User: The target is fatty acid-binding protein homolog 3, from Rhabditida: MNLYLTLFSFCFLAIMAEAASEIPEKFFGKYDLDRSENFDEFLAAKGVSWFVRQMIKLAKVSKVLAKNETPGKYNMENLTSKKNTLYHGWELGKTFEAEGLDGVAHKITFSFKDGVLSEHHIRLNDPEHSAETYYYTIENDQLVMKMVNNGITCRRWFKRSTGKK

The starting minibinder is: MTEKQKQLVKEMKELLPVLEKIKSGKVSEEEKKRKEKEADEMWAFLYDEAMKNPEYRKGLGLL

Backbone model:
């Protein structure tokens, strides 16, 4: 039996598995909110007040997904005219703490599998009941954010920014 | 709720239908820019007001 050939094949498979954990180039860019589907219904089912559901409709939201200056690290930014979240230097599969747009500390973990970028959140003011995951895909060169709760699927479409901001 | 806050809620209710009309492309670019600026300013103010009440923070992280 050729032990050297067996070890070589094992190392090759490990290298190929490692390469599959990167965010594809098509995800990177700046995107502006274009439209939403079932967002009001989704928020209502989560107990978000009528007032907040109306005021959210005023928000122009932009998202930035980019490679960090350090290889293997990434940046995700959520931009509004009042509050921004600047999540810089995270790695896939590694939890970090940062403030959300709600002004609360979150534990955040990004992962990538089967063409889907996932963003998992736990709010530290309600850690046992606040777990949420947002699912991102690229569809027709748009960033599509999906959220599901209580049988309600919400989608938000973000178009690539065309202007200077 | 203060009188300023009541006035802003009224202004919000009046602005939202106009923003929907803008999405349909039925207004000039000048009017669109003007109304979007109003919406940005109102969002900024209402965000600060909402942050004063923990119950209103719910959902703001889902943008």
């Amino acid at each position: 039996m050729n032990l050297y050939l067996t070890l070589f094949s094992f190392c090759f498979l490990a290298i190929m598995a490692e390469a599959a954990s990167e965010i594809p180039e098509k995800f990177f860019g700046k995107y502006d909110l274009d439209r939403s589907e079932n967002f009001d219904e989704f928020l209502a089912a989560k107990g978000v007040s009528w007032f907040v559901r109306q005021m959210i409709k005023l928000a122009k939201v932009s998202k930035v997904l980019a490679k960090n200056e350090t290889p293997g690290k990434y940046n995700m930014e959520n931009l509004t005219s009042k509050k921004n979240t600047l999540y810089h230097g995270w790695e896939l599969g590694k939890t970090f703490e940062a403030e959300g747009l709600d002004g609360v500390a979150h534990k955040i973990t990004f992962s990538f599998k089967d063409g889907v970028l996932s963003e998992h959140h736990i709010r530290l003011n309600d850690p046992e009941h606040s777990a949420e995951t947002y699912y991102y895909t690229i569809e027709n060169d748009q960033l599509v954010m999906k959220m599901v709760n209580n049988g309600i699927t919400c989608r938000r479409w973000f178009k690539r920014s065309t202007g200077k901001k | 709720m203060t009188e300023k806050q009541k006035q802003l809620v009224k202004e919000m209710k009046e602005l939202l239908p106009v923003l929907e009309k803008i999405k349909s492309g039925k207004v000039s670019e000048e009017e669109k820019k003007r109304k979007e600026k109003e919406a940005d300013e109102m969002w900024a103010f209402l965000y600060d007001e909402a942050m004063k009440n923990p119950e209103y923070r719910k959902g703001l992280g889902l943008l």

Where do they meet?

Model: Binder helices 1 and 2 flank a largely hydrophobic target helix carrying W50, F51, M55 and L58. Helix 2 also meets target T80 to K83, while helix 3 and the tail reach toward target L101, D102 and R156. Every structure and outcome here is a computed prediction, not a lab measurement.

User: Taking that binder as the baseline, is L60→F with G61→P and L63→M likely to harm binding?

Model: No, it likely helps, and this variant becomes the baseline. F60 adds target M55 and L101, plus a backbone hydrogen bond to R123. P61 meets target L43, V52 and I56, where glycine offered little. M63 loses target F39 but keeps its backbone bond to R156. Fuller hydrophobic packing may explain the gain, though no swap is isolated.

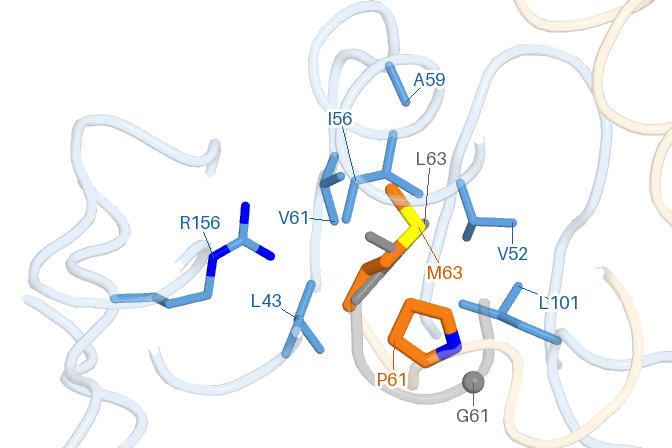
L63→M and G61→P near target V52, I56 and R156, with old side chains gray, new ones orange and target residues blue. Only one of the repeated predictions is pictured each time, with dashes for its possible hydrogen bonds; the text goes by what most predictions agree on, which may be fewer bonds.

User: Is the effect of K13→M, L16→E and E36→Q positive, negative or null?

Model: Negative, as predicted, so the baseline stays. Position 13 lets go of target W50, E16 keeps K57 but loses Q54 and L58, and uncharged Q36 gives up the salt bridge to target K60. Any of these could contribute.

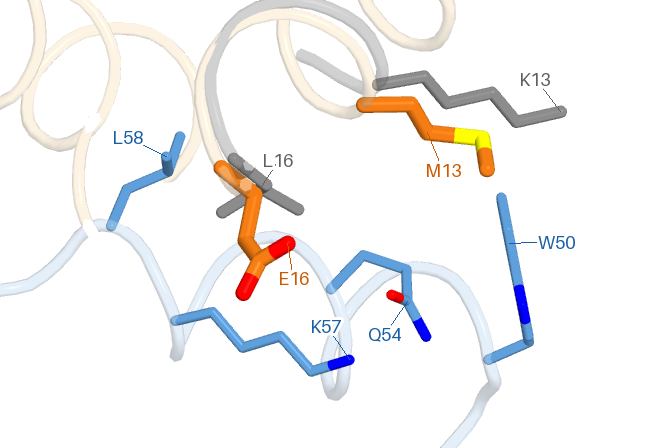
L16→E and K13→M beside target W50, Q54, K57 and L58.

User: Do M12→S, L46→M and M51→N do anything to binding?

Model: Yes, they greatly weaken predicted binding. M12 spans target W50, F51, Q54, M55 and L58, whereas little serine reaches only L58, probably leaving hydrophobic surface uncovered. M46 keeps leucine's partners and adds target Q54, while N51 loses D102.

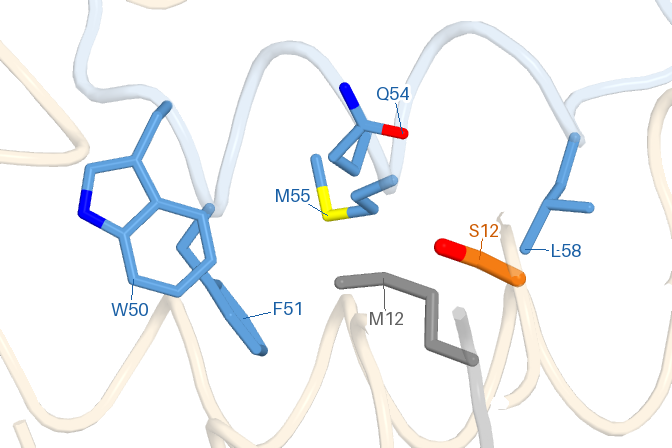
M12→S against target W50, F51, M55 and L58.

User: Is the variant with R57→K and F60→W worse than the baseline?

Model: Yes, it is predicted to be worse. R57 hydrogen-bonds to the backbone of target D102 and G103, and lysine, though also positive, loses those bonds. The larger W60 trades target L101 for I56.

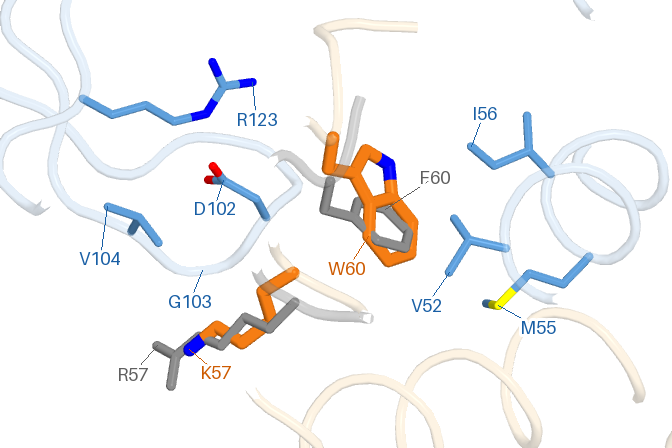
F60→W and R57→K near target I56, D102 and G103.

User: Do M12→H and A44→W strengthen the binder's hold?

Model: No, the modelled hold gets much weaker. H12 bonds to the backbone of target Q54 but abandons W50, F51 and M55. W44 expands from target K82 to T80, S81 and K83, yet binder W43 loses its hydrogen bond to T80. The new contacts apparently fail to compensate.

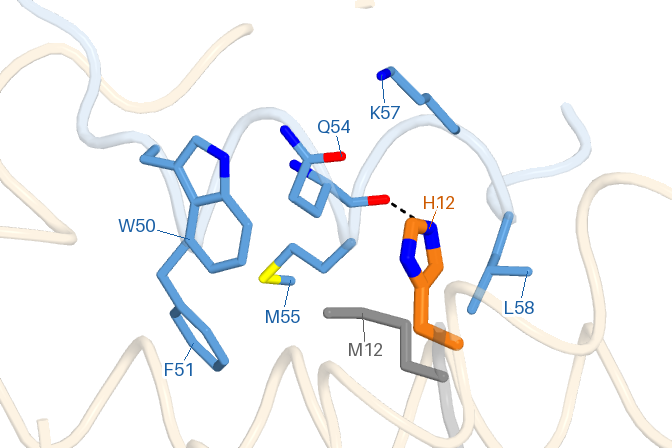
M12→H beside target W50, F51, Q54 and M55.

User: What is your verdict on L15→I: help, hindrance or neither?

Model: Neither, by the predictions, so L15 stays. Leucine rests against target L58 and isoleucine only grazes it, suggesting that this contact can loosen at little cost.

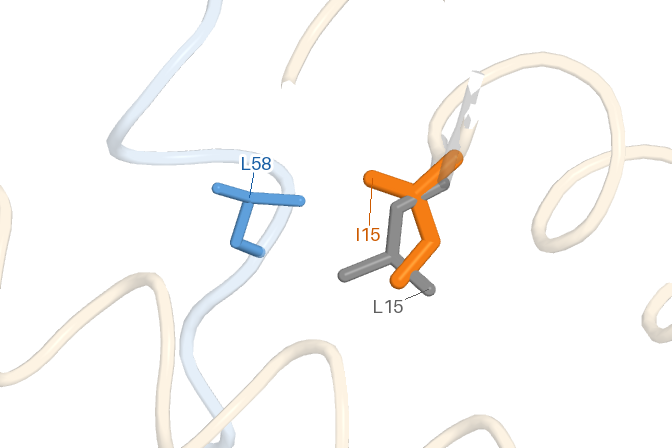
L15→I next to target L58.

User: Are K13→H, L15→M and L46→Q likely to be harmful?

Model: Yes, likely harmful. H13 still meets target W50, and M15 still meets L58. Polar Q46 keeps target M55 but loses F51, making it the main suspect on this greasy surface.

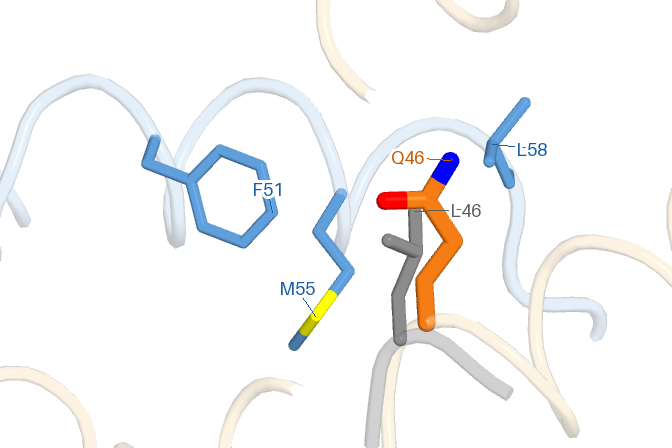
L46→Q near target F51, M55 and L58.

User: Is the effect of M12→Y, M42→E and M51→Y positive, negative or null?

Model: Roughly null in the predictions, and the baseline stands. Y12 retains only target L58, E42 loses L58, and Y51 leaves D102. However, the binder shifts, bringing its M1, Q5 and V9 against target W50, F51 and Q54, which may offset the losses.

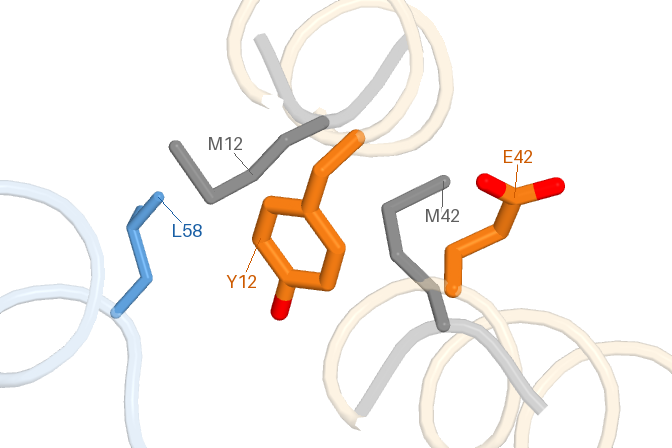
M12→Y and M42→E near target L58, with the old binder laid onto the new pose.

User: Do W43→E and M51→H change binding at all?

Model: Yes, predicted binding is far weaker, and the binder has no reliable placement. Baseline W43 lies against target M55, I56, L58, A59 and K82 and hydrogen-bonds to T80, while M51 touches only D102. Replacing that broad ring with a charge is the likelier cause.

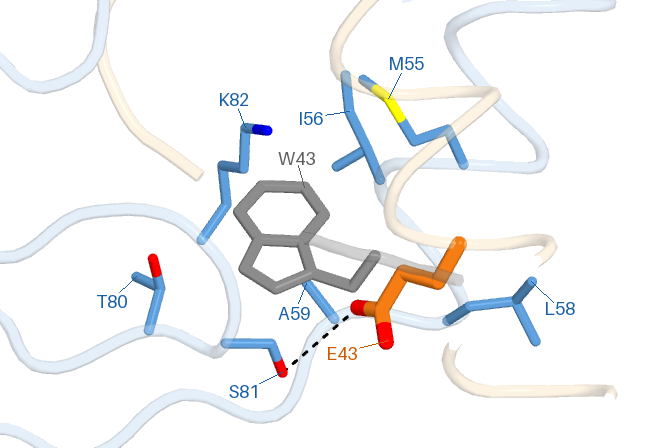
W43→E by target M55, L58, A59 and T80.

User: Does the variant with Y47→F and R57→N bind worse than the baseline?

Model: Yes, far worse, as computed. F47 stays against target K82 and K83 but lacks the hydroxyl that bonds to the L101 backbone. Shorter N57 loses the bonds to target D102 and G103. Together, the swaps seem to unfasten the binder from this loop.

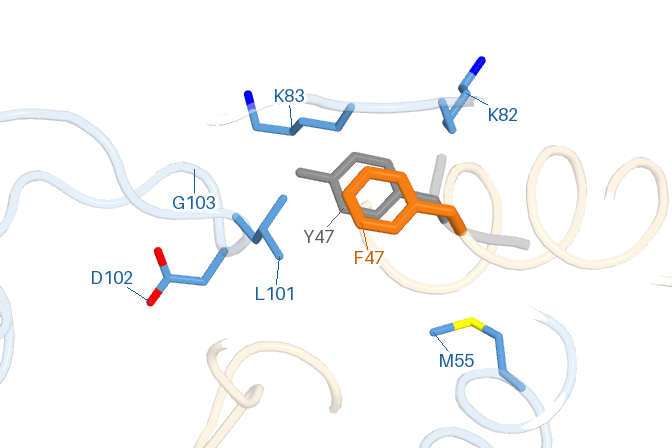
Y47→F near target K82, K83 and L101.

User: Do D40→Y and Y47→K tighten the grip on the target?

Model: No, the predicted grip is much weaker, and where the binder sits becomes uncertain. Tyrosine adds bulk where D40 meets target S81, and lysine replaces a ring with positive charge beside target K82 and K83. Crowding or repulsion is plausible.

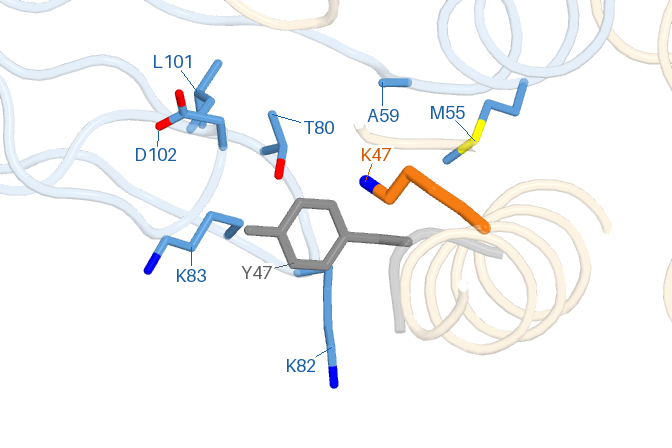
Y47→K near target K82, K83 and L101, with the variant laid onto the earlier pose.

User: Would you call L16→I, A44→Q and M51→E a help, a hindrance or neither?

Model: A large predicted hindrance. I16 loses target Q54, Q44 adds S81, and E51 leaves D102, perhaps through repulsion between the acids. These modest contact changes do not fully explain the drop.

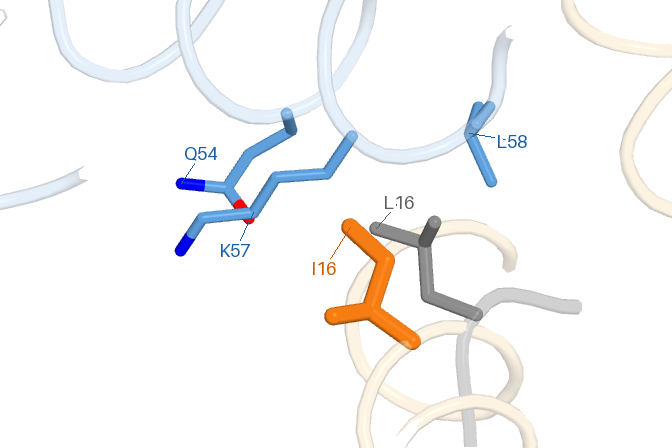
L16→I beside target Q54, K57 and L58.

User: Should I expect V18→I and I22→V to harm binding?

Model: No, they are predicted to help, and both enter the baseline. Neither helix 1 position holds a lasting contact with the target before or after, so the interface offers no explanation. The binder's own packing may improve.

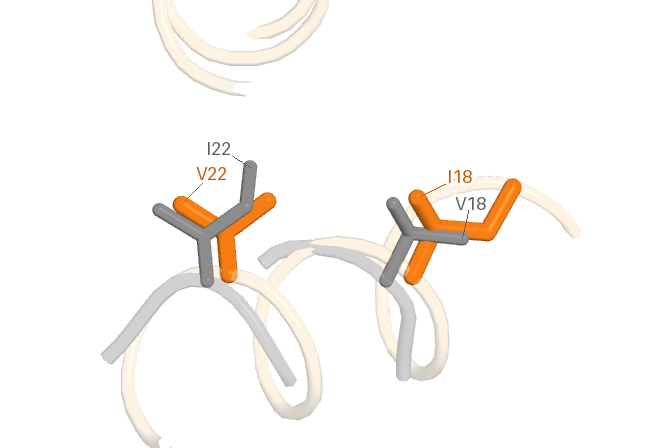
V18→I and I22→V, with no target residue close enough to draw.

User: Is P17→A positive, negative or null for affinity?

Model: Positive for predicted affinity, so it is carried forward. Neither residue engages the target, and binder M12 even loses target L58. Proline interrupts a helix's backbone hydrogen bonds, so alanine plausibly steadies helix 1.

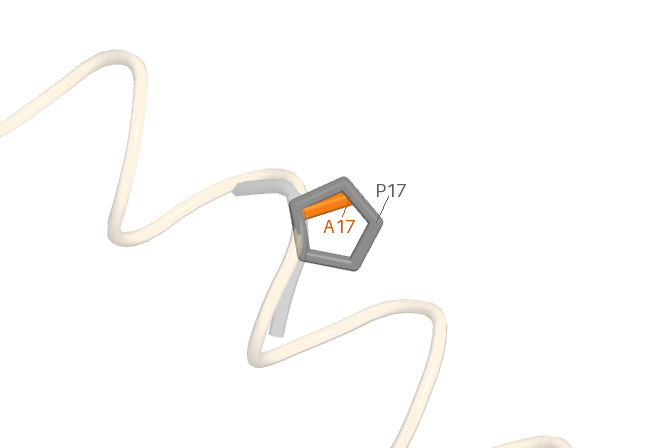
P17→A, with no target residue within drawing range.

User: Do K21→E and G59→H make any difference?

Model: Yes, they strengthen modelled binding and join the baseline. Position 21 stays clear of the target. H59 settles against target V48 and V52, apparently filling space that glycine leaves open. Elsewhere, binder L8 gains target F51 and binder L16 gains W50, while the salt bridge from binder E36 to target K60 disappears.

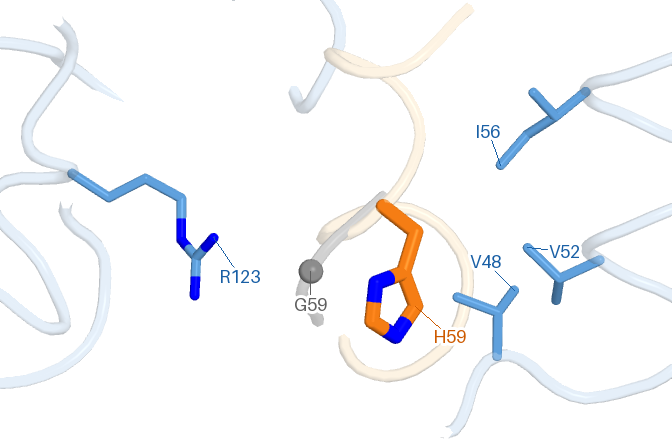
G59→H near target V48, V52, I56 and R123.

User: Is the variant with L16→A, P61→I and L62→V worse than the baseline?

Model: Yes, much worse in the predictions. A16 loses target W50 and Q54, keeping L58. I61 moves from target D102 and H106 to K46. V62 meets target Y134 but gives up F42, L43, K46 and the backbone bond to R156. The tail seems to be dislodged while helix 1 loses coverage.

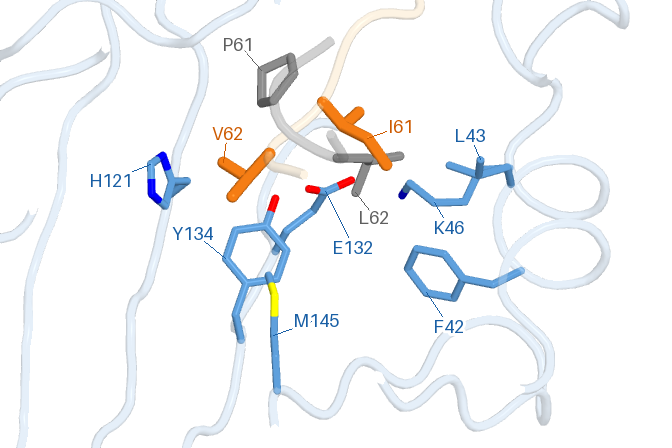
L62→V and P61→I near target F42, L43, K46 and Y134.

User: Do E20→K and M63→I improve the hold?

Model: No, predicted binding stays about level, and neither is kept. Position 20 lies off the interface. I63 preserves methionine's contacts with target I56 and A59 and its backbone bond to R156, and adds L101, so either hydrophobic side chain seems to fit.

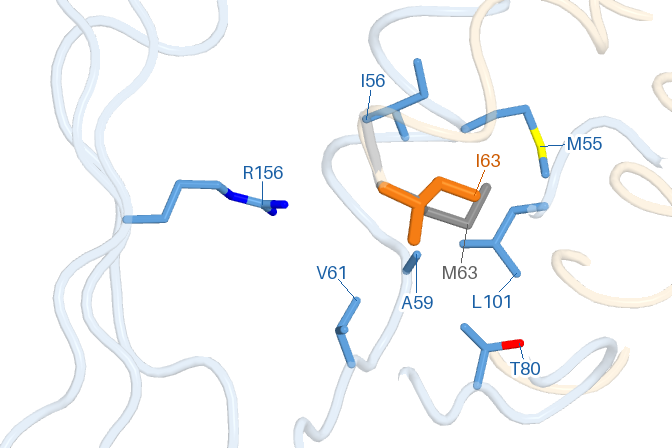
M63→I near target I56, A59, L101 and R156.

User: What about A44→Y with H59→G: help, hindrance or neither?

Model: A major hindrance, as modelled. G59 only brushes target V48 and V52, where histidine sits snugly. Y44 presses against target S81 and K82 and bonds to the S81 backbone, but binder D40 loses a salt bridge to target K60. Either swap could be responsible.

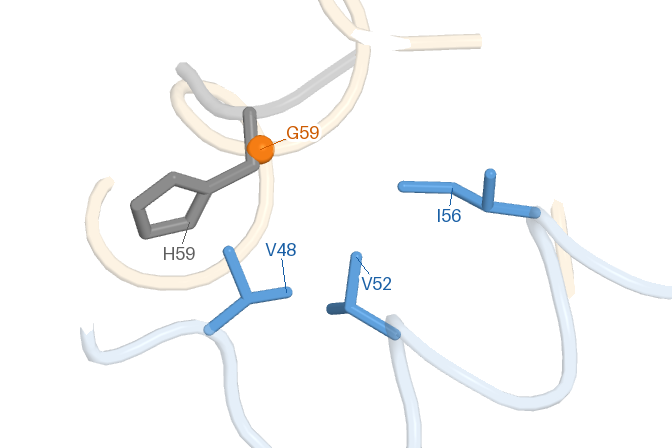
H59→G beside target V48, V52 and I56.

User: Which design comes out best overall?

Model: The one carrying P17→A, V18→I, K21→E, I22→V, G59→H, L60→F, G61→P and L63→M. It is predicted to bind far better than the start, with a confidently modelled interface.

Its sequence is: MTEKQKQLVKEMKELLAILEEVKSGKVSEEEKKRKEKEADEMWAFLYDEAMKNPEYRKHFPLM

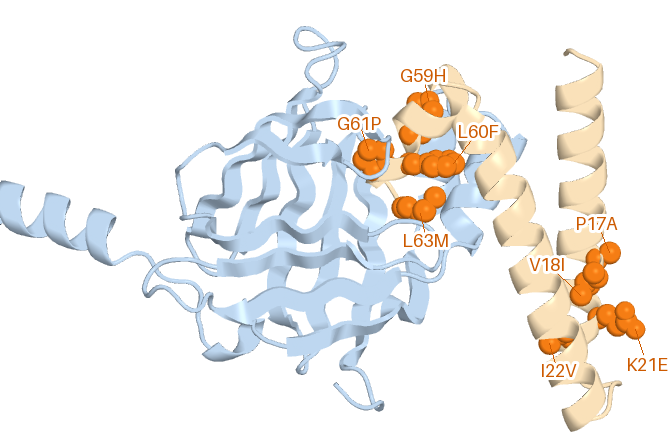
The final complex, with the target pale blue, the binder pale orange and side chains that differ from the start as orange spheres.

User: What does this target want from a binder?

Model: The predictions favor hydrophobic cover for target W50, F51, M55 and L58, supplied by binder M12, L16, L46 and the broad ring of W43. They also favor aromatic Y47 beside target K82, and R57 for its reach to the target D102 backbone. At the binder's end, they favor H59 against target V48 and V52, then F60, P61, L62 and a hydrophobic residue at 63, with the backbone bonding to target R156. Away from the interface, alanine is preferred to proline at 17.

They disfavor charge at binder positions 43 and 47, small or polar residues at 12, 16 and 46, shorter side chains at 57, and enlarging A44, even when that adds contacts. Most of these lessons come from combined swaps, so the share of any single position remains an inference.